A tryptophan, flanked by a methionine and lying near an arginine, is the landmark of this site on a bacterial Immunity MXAN-0049 protein domain-containing protein. Nothing here is measured in an experiment: structures and binding effects alike are computational predictions.

Target sequence: MVIYEPIPAEHYECVNAIHSEEYEVFREFDGSPRAATWKPIAVRRVRADKRQGFKPSDFPSLGFGPLVMRRTAVDALRDILEANGEVLPLSTDDGVELYVLNARVIDALDEANSTLRRIPGTDRIMWIKKPAFFASAIEGVDLFRLPHRGSSTYVSERFVERVKAAGLRGLDFNEVWSG

Starting minibinder, 63 residues: MTRSELLNILFVDLLEEYKSKYKKKTKSSYKFMYAYLRMEFKYDRKDIIKVAEENGIDIEDFE

Predicted structure:
């Protein structure tokens, strides 16, 4: 079984929340249902930096873990997305339909075999340089996040193949673990 | 350790994460770093901007 980490492709658009406090909402995503009280978060599509292009991305990056999707990506991947989380609308000022995935959280990290950075003076994970997973925890799972607040969205080989088969643009995939 | 020393450590570690993951820093990553330091650790904007400048990061990249 092979697990990948999606990363934004060069020269494709990214996305920012307009109000900084709304990043806390994204960080607190844990897969629990939010749709009943959800108010779309205002976002704006941006260049990755001043030297990057601005090609339309099916997955414009927030600059961290939660996956953001254009309508095209949602339509192509709906079965995987809805099996592994909740698709929530974002608000844009230019009519582009964007969504964020409130992905399921699985406590699947094999810490003993992972390379980790912890917050100094605590046992809290800051970020994961090289993850290892308990294969039994993620068997048959196509998409998940870890419990720590800065977690990437990890995806299966099946997810990668579906993205490629649908011709979706804006993501590259790094293989991060095989078990 | 002081809160200022901790801020510097946290900032440098977050930069290392983004460099290793995205091959370069992005405005979206800086926005997240800012929000994380403000909300999780309760640092003031001026202190975060100061450590960013000390690490050669343009204030416009946080905006």
């Amino acid at each position: 079984m092979v697990i990948y980490e999606p990363i934004p492709a060069e020269h494709y658009e990214c996305v920012n929340a307009i109000h900084s406090e709304e990043y806390e909402v994204f960080r607190e995503f844990d897969g629990s249902p939010r749709a009943a009280t959800w108010k779309p978060i205002a976002v704006r599509r941006v260049r990755a930096d001043k030297r990057q292009g601005f090609k339309p991305s099916d997955f414009p990056s927030l600059g961290f873990g939660p996956l953001v999707m254009r309508r095209t990506a949602v339509d192509a991947l709906r079965d995987i997305l809805e099996a592994n989380g909740e698709v929530l609308p974002l608000s844009t000022d230019d009519g582009v339909e964007l969504y964020v995935l409130n992905a399921r959280v699985i406590d699947a990290l094999d810490e003993a075999n992972s390379t980790l950075r912890r917050i100094p003076g605590t046992d809290r994970i800051m970020w994961i340089k090289k993850p290892a997973f308990f294969a039994s925890a993620i068997e048959g799972v196509d998409l998940f996040r870890l419990p720590h607040r800065g977690s990437s969205t990890y995806v299966s080989e099946r997810f990668v193949e579906r993205v490629k088969a649908a011709g979706l643009r804006g993501l590259d995939f790094n293989e991060v673990w095989s078990g | 350790m002081t809160r200022s020393e901790l801020l510097n450590i946290l900032f440098v570690d977050l930069l290392e994460e983004y460099k290793s993951k995205y091959k370069k820093k992005t405005k979206s990553s800086y926005k997240f770093m800012y929000a994380y330091l403000r909300m999780e650790f309760k640092y003031d904007r001026k202190d975060i901007i100061k450590v960013a400048e000390e690490n050669g990061i343009d204030i416009e990249d946080f905006e």

The binder's first helix runs along target P120, M126, W127 and R117, while its second meets target Y23, R27 and F64. Each trial makes substitutions in the parent, meaning the best design so far, and is compared with it.

Q: What happens with I9S/S28F/F32V, spread over both helices?

A: The modelled interaction gets much weaker, and no reliable binding mode emerges. In the parent, I9 rests on target P120, S28 hydrogen-bonds to target N16 and the V15 backbone, and F32 lies against target R27 and F64. Shrinking two hydrophobic side chains and replacing a small hydroxyl-bearing one with a ring could each contribute.

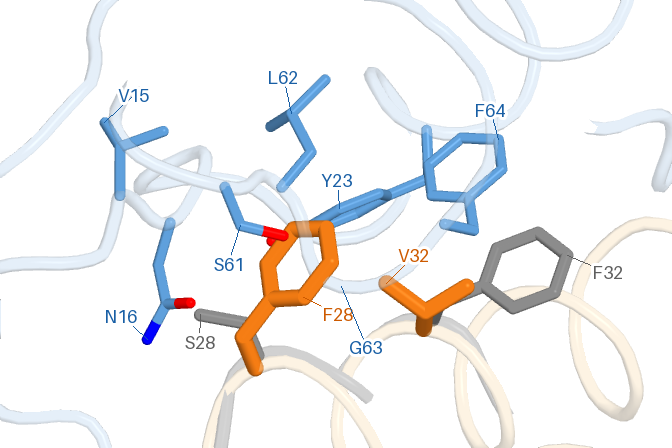
S28F/F32V laid onto the parent's pose near target V15, N16 and F64, with old side chains gray, new ones orange and target residues blue. These views use one predicted model apiece and draw its polar contacts as dashes; the text goes by what most predictions agree on, which may be fewer bonds.

Q: How does D13Q/L14A/S20V in the first helix fare?

A: It is far inferior by the score, and its placement is uncertain. Glutamine cannot keep D13's salt bridge to target R117, and alanine offers target M126 less surface than L14 does. Binder S20 only grazes target W127, though no substitution's share can be separated.

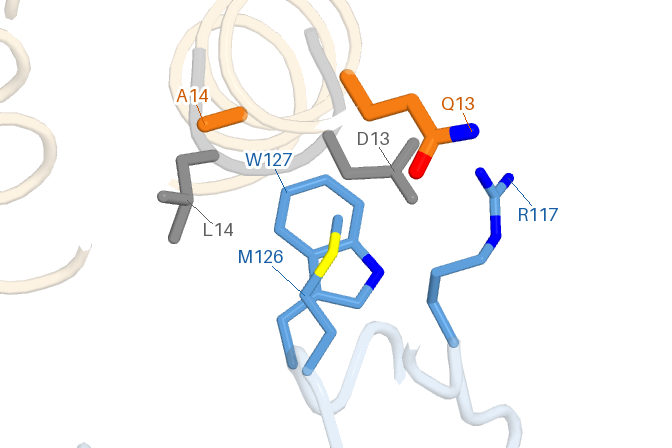
D13Q/L14A beside target R117, M126 and W127.

Q: What does L6I do, early in the first helix?

A: It is predicted to impair binding. Binder L6 leans on target P120, whereas the variant has no dependable pose. Isoleucine is the same size but branches nearer the backbone, so shape or helix preference may matter here.

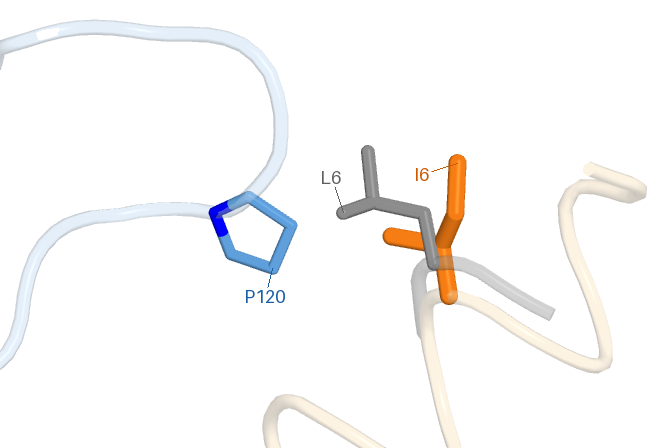
L6I next to target P120.

Q: And L10F, one turn along?

A: The modelled interaction becomes much weaker, with no trustworthy placement. Binder L10 sits against target M126, and a rigid, larger ring plausibly does not fit the space that leucine fills.

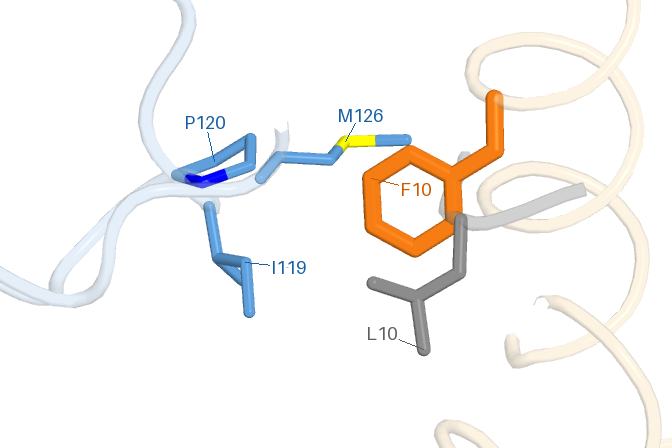
L10F with target I119, P120 and M126.

Q: What comes of E17R/F32I/Y34R?

A: Predicted binding is essentially unchanged, so the parent stays. Binder R17 keeps the contact with target W127 and adds target F64 and a hydrogen bond to the G150 backbone. Binder I32 keeps target F64 but trades R27 for Y23 and G63, while binder R34 loses a faint touch on target S20. Hydrogen bonds also come and go elsewhere, and the changes may cancel.

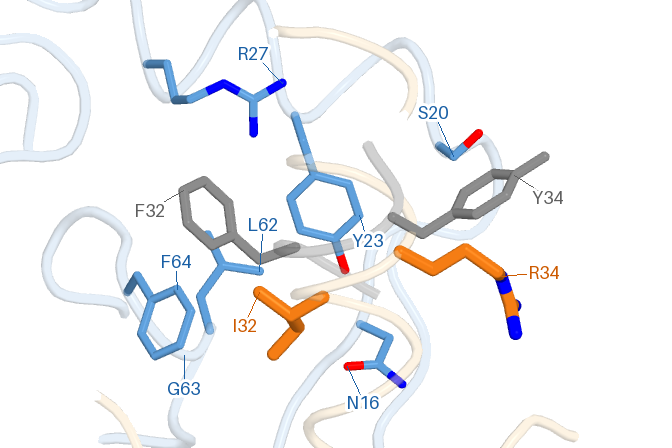
F32I/Y34R among target S20, Y23, R27 and F64.

Q: What about E17L alone?

A: The modelled interaction gets stronger, and this becomes the parent. Both side chains lie on target W127, but leucine probably suits the indole face better because it covers it without burying a charge. Binder Y18 gains a hydrogen bond to the target G63 backbone as binder S29 loses one, and binder F32 picks up target Y23.

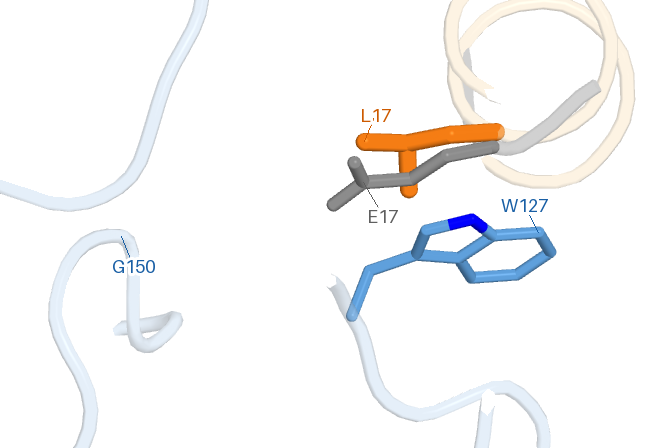
E17L beside target W127 and G150.

Q: How does L6V/Y36F/E60N compare?

A: By the score it is far inferior, and it cannot be placed reliably. Valine shortens the side chain on target P120, and phenylalanine strips the hydroxyl from the ring against target R27. Binder loop residue E60 only brushes target K50. The L6I result makes L6V a suspect, without isolating it.

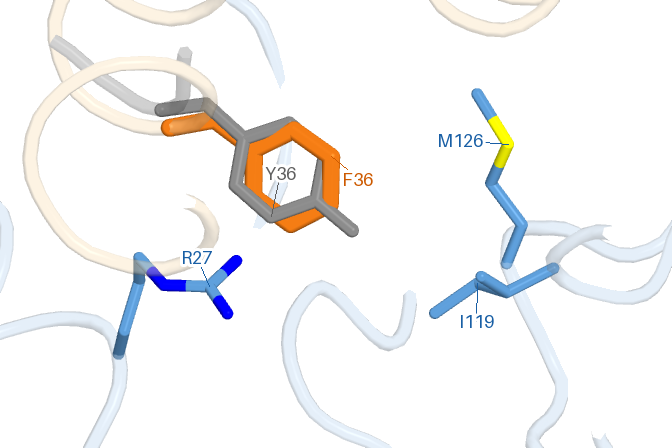
Y36F with target R27, I119 and M126.

Q: What is the effect of F41W in the second helix?

A: It is predicted to impair binding severely, leaving the pose unresolved. Binder F41 nestles against target I119, and the larger double ring may be too much for that spot.

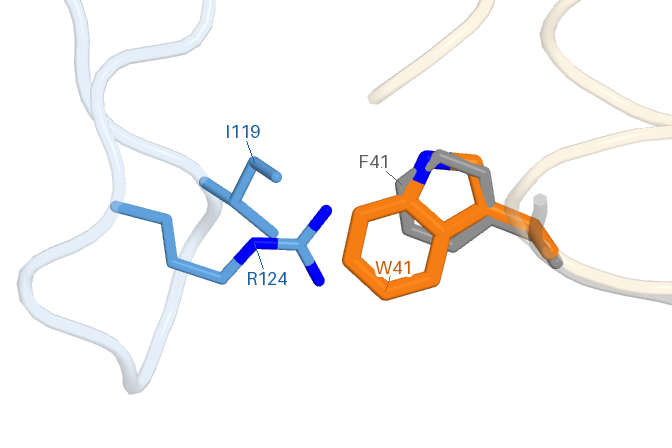
F41W laid onto the parent's pose near target I119 and R124.

Q: What follows from D13I/Y18S/K31M?

A: The result is a much weaker modelled interaction with no clear binding mode. Isoleucine removes the charge that pairs with target R117, serine is probably too short for Y18's bond to target G63, and methionine replaces the lysine lying on target N16 and Y23. Both D13 replacements fare badly, but each comes with other substitutions.

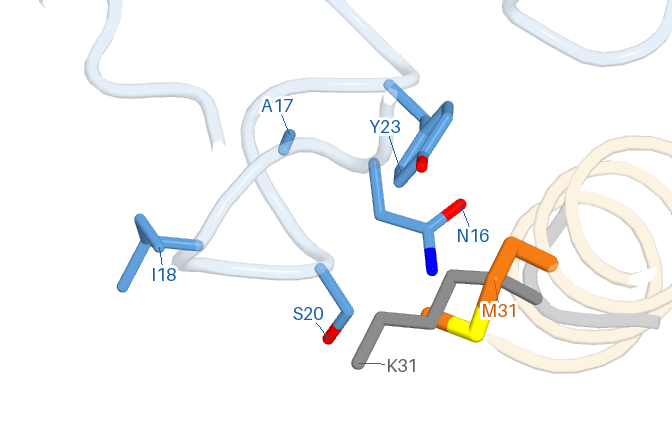
K31M near target N16, S20 and Y23.

Q: Where does I9V/M39L/E40S land?

A: It is about level by the score and is not carried forward. Binder position 9 skims target P120 either way, and L39 retains methionine's contacts with target E21 and E24. Binder S40 gives up salt bridges to target R27 and R124 but hydrogen-bonds to E24 and R27. Those bonds, and relief of repulsion from target E24, may compensate.

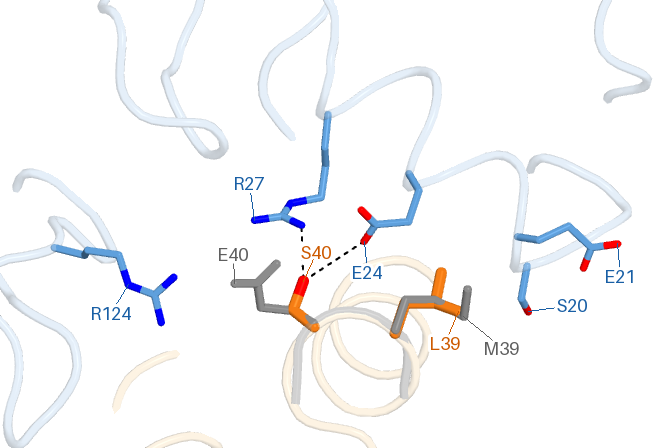
M39L/E40S facing target E21, E24, R27 and R124.

Q: What does E40V do?

A: The modelled interaction gets weaker. The binder adopts a different pose, with V40 against target F64, R149 and G150 and its backbone hydrogen-bonded to target R124. Valine's side chain offers neither glutamate's salt bridges nor serine's hydrogen bonds, which may explain the move.

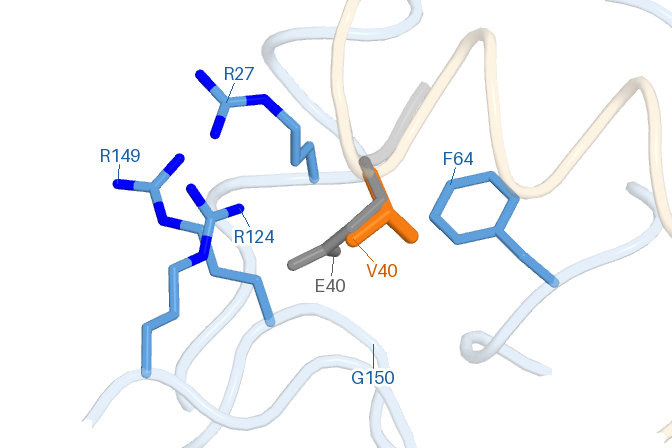
E40V near target R27, F64, R124 and R149, with the parent laid onto the new pose.

Q: How does L14R/E16L/Y22F turn out?

A: Binding is predicted to suffer greatly, and no credible pose remains. Arginine puts charge where leucine meets target M126, while E16L forfeits a salt bridge to target R117. Binder Y22, resting on target I7 and P8, loses its hydroxyl. Any of these could be responsible.

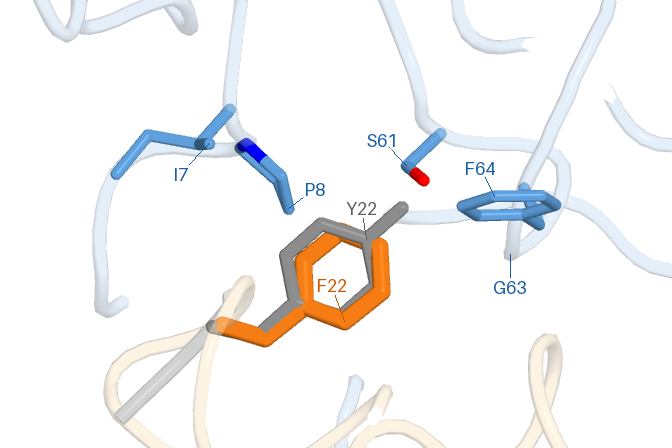
Y22F with target I7, P8 and G63.

Q: What happens with L17M/T26L/F32Y?

A: It is superior by the score and becomes the parent. Binder M17 stays on target W127, position 26 moves from target A48 to P8, and Y32 keeps phenylalanine's contacts with target Y23, R27 and F64. Binder S29 regains its bond to the target G63 backbone. These modest changes do not reveal which substitution helps.

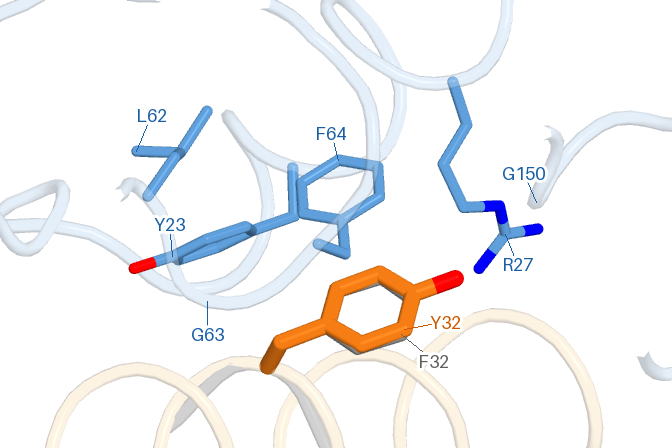
F32Y among target Y23, R27 and F64.

Q: And E16W/K31F/F41Y?

A: The modelled interaction is much weaker, and the binder sits differently. Its W16 finds no lasting partner, where glutamate engages target R117 and W127. Binder F31 leaves target N16 and Y23 for C14, A48, L62 and G63, while binder Y41 remains on target I119. The lost salt bridge and added bulk are both possible causes.

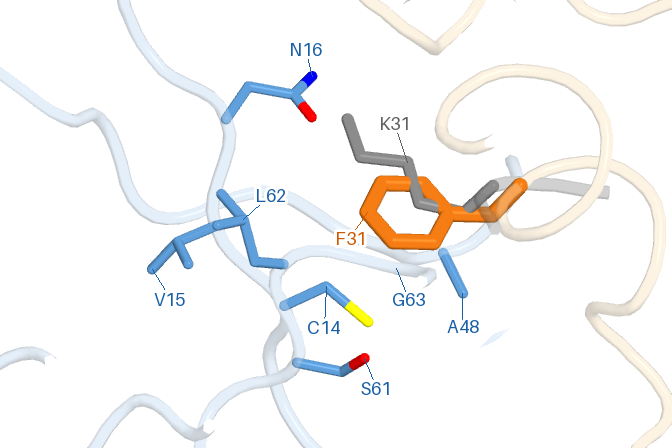
K31F near target C14, N16, A48 and L62, with the parent laid onto the new pose.

Q: What is the effect of E40M?

A: It is predicted to impair binding greatly. Methionine touches target R27 and R149 but cannot reproduce glutamate's salt bridges to them and R124. The pose shifts, costing hydrogen bonds to the target backbone at A48 and G63 and a contact with P8. As with valine, a nonpolar side chain seems ill suited to this arginine cluster.

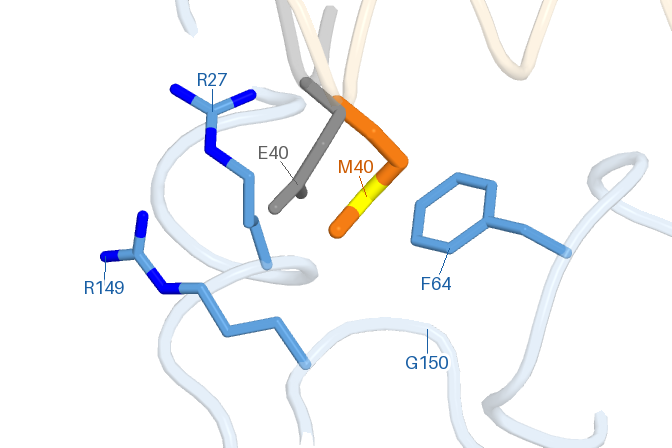
E40M near target R27 and R149, with the parent laid onto the new pose.

Q: What about M39Y, next door?

A: It is predicted to improve binding and is carried forward. Tyrosine keeps the contacts with target E21 and E24 and adds packing and a hydrogen bond to S20, plausibly a better match for this polar helix. Elsewhere, binder Y18, Y22 and K25 gain packing, although hydrogen bonds to target W127 and G63 are lost.

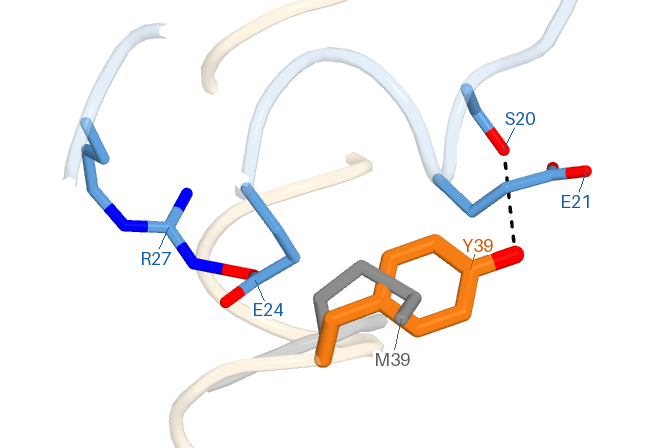
M39Y beside target S20, E21 and E24.

Q: How does K31R fare?

A: It is inferior by the score, so lysine stays. Arginine retains target N16 and Y23 and adds S20 and backbone hydrogen bonds at A17 and I18. However, binder Y22 loses target G63, and binder K25 loses target P8 and A48. Accommodating the larger group may cost more elsewhere than it gains locally.

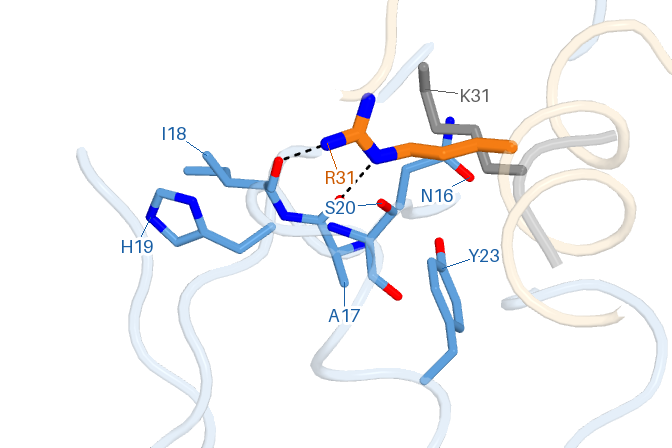
K31R with target N16, A17, I18 and Y23.

The best design overall is the one from the M39Y trial. It carries E17M/T26L/F32Y/M39Y relative to the start, with far stronger predicted binding and a confidently modelled interface.

Final sequence: MTRSELLNILFVDLLEMYKSKYKKKLKSSYKYMYAYLRYEFKYDRKDIIKVAEENGIDIEDFE

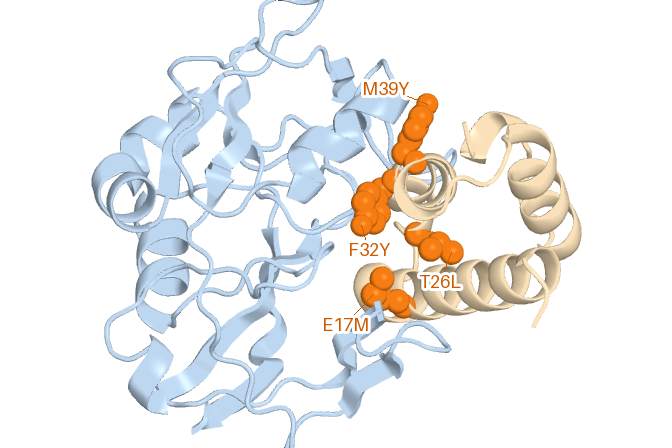
The final complex, with the target pale blue, the binder pale orange and side chains that differ from the start as orange spheres.

On the first helix, the predictions favor leucines at binder positions 6, 10 and 14 against target P120 and M126, and leucine or methionine at 17 on target W127. They also favor keeping binder D13 and E16 acidic opposite target R117, though the evidence for positions 13, 14 and 16 comes only from combined substitutions.

On the second helix, they favor lysine at 31, tyrosine at 39 against target S20, E21 and E24, and phenylalanine at 41 on target I119. The best design also has a small polar residue at 28 and an aromatic one at 32. Position 40 does best with a polar partner for the target's arginines: glutamate, or possibly serine.

The predictions argue against nonpolar residues at 40, larger rings at 10 or 41, and branching near the backbone at 6. They also suggest judging a new hydrogen bond by what happens across the rest of the interface.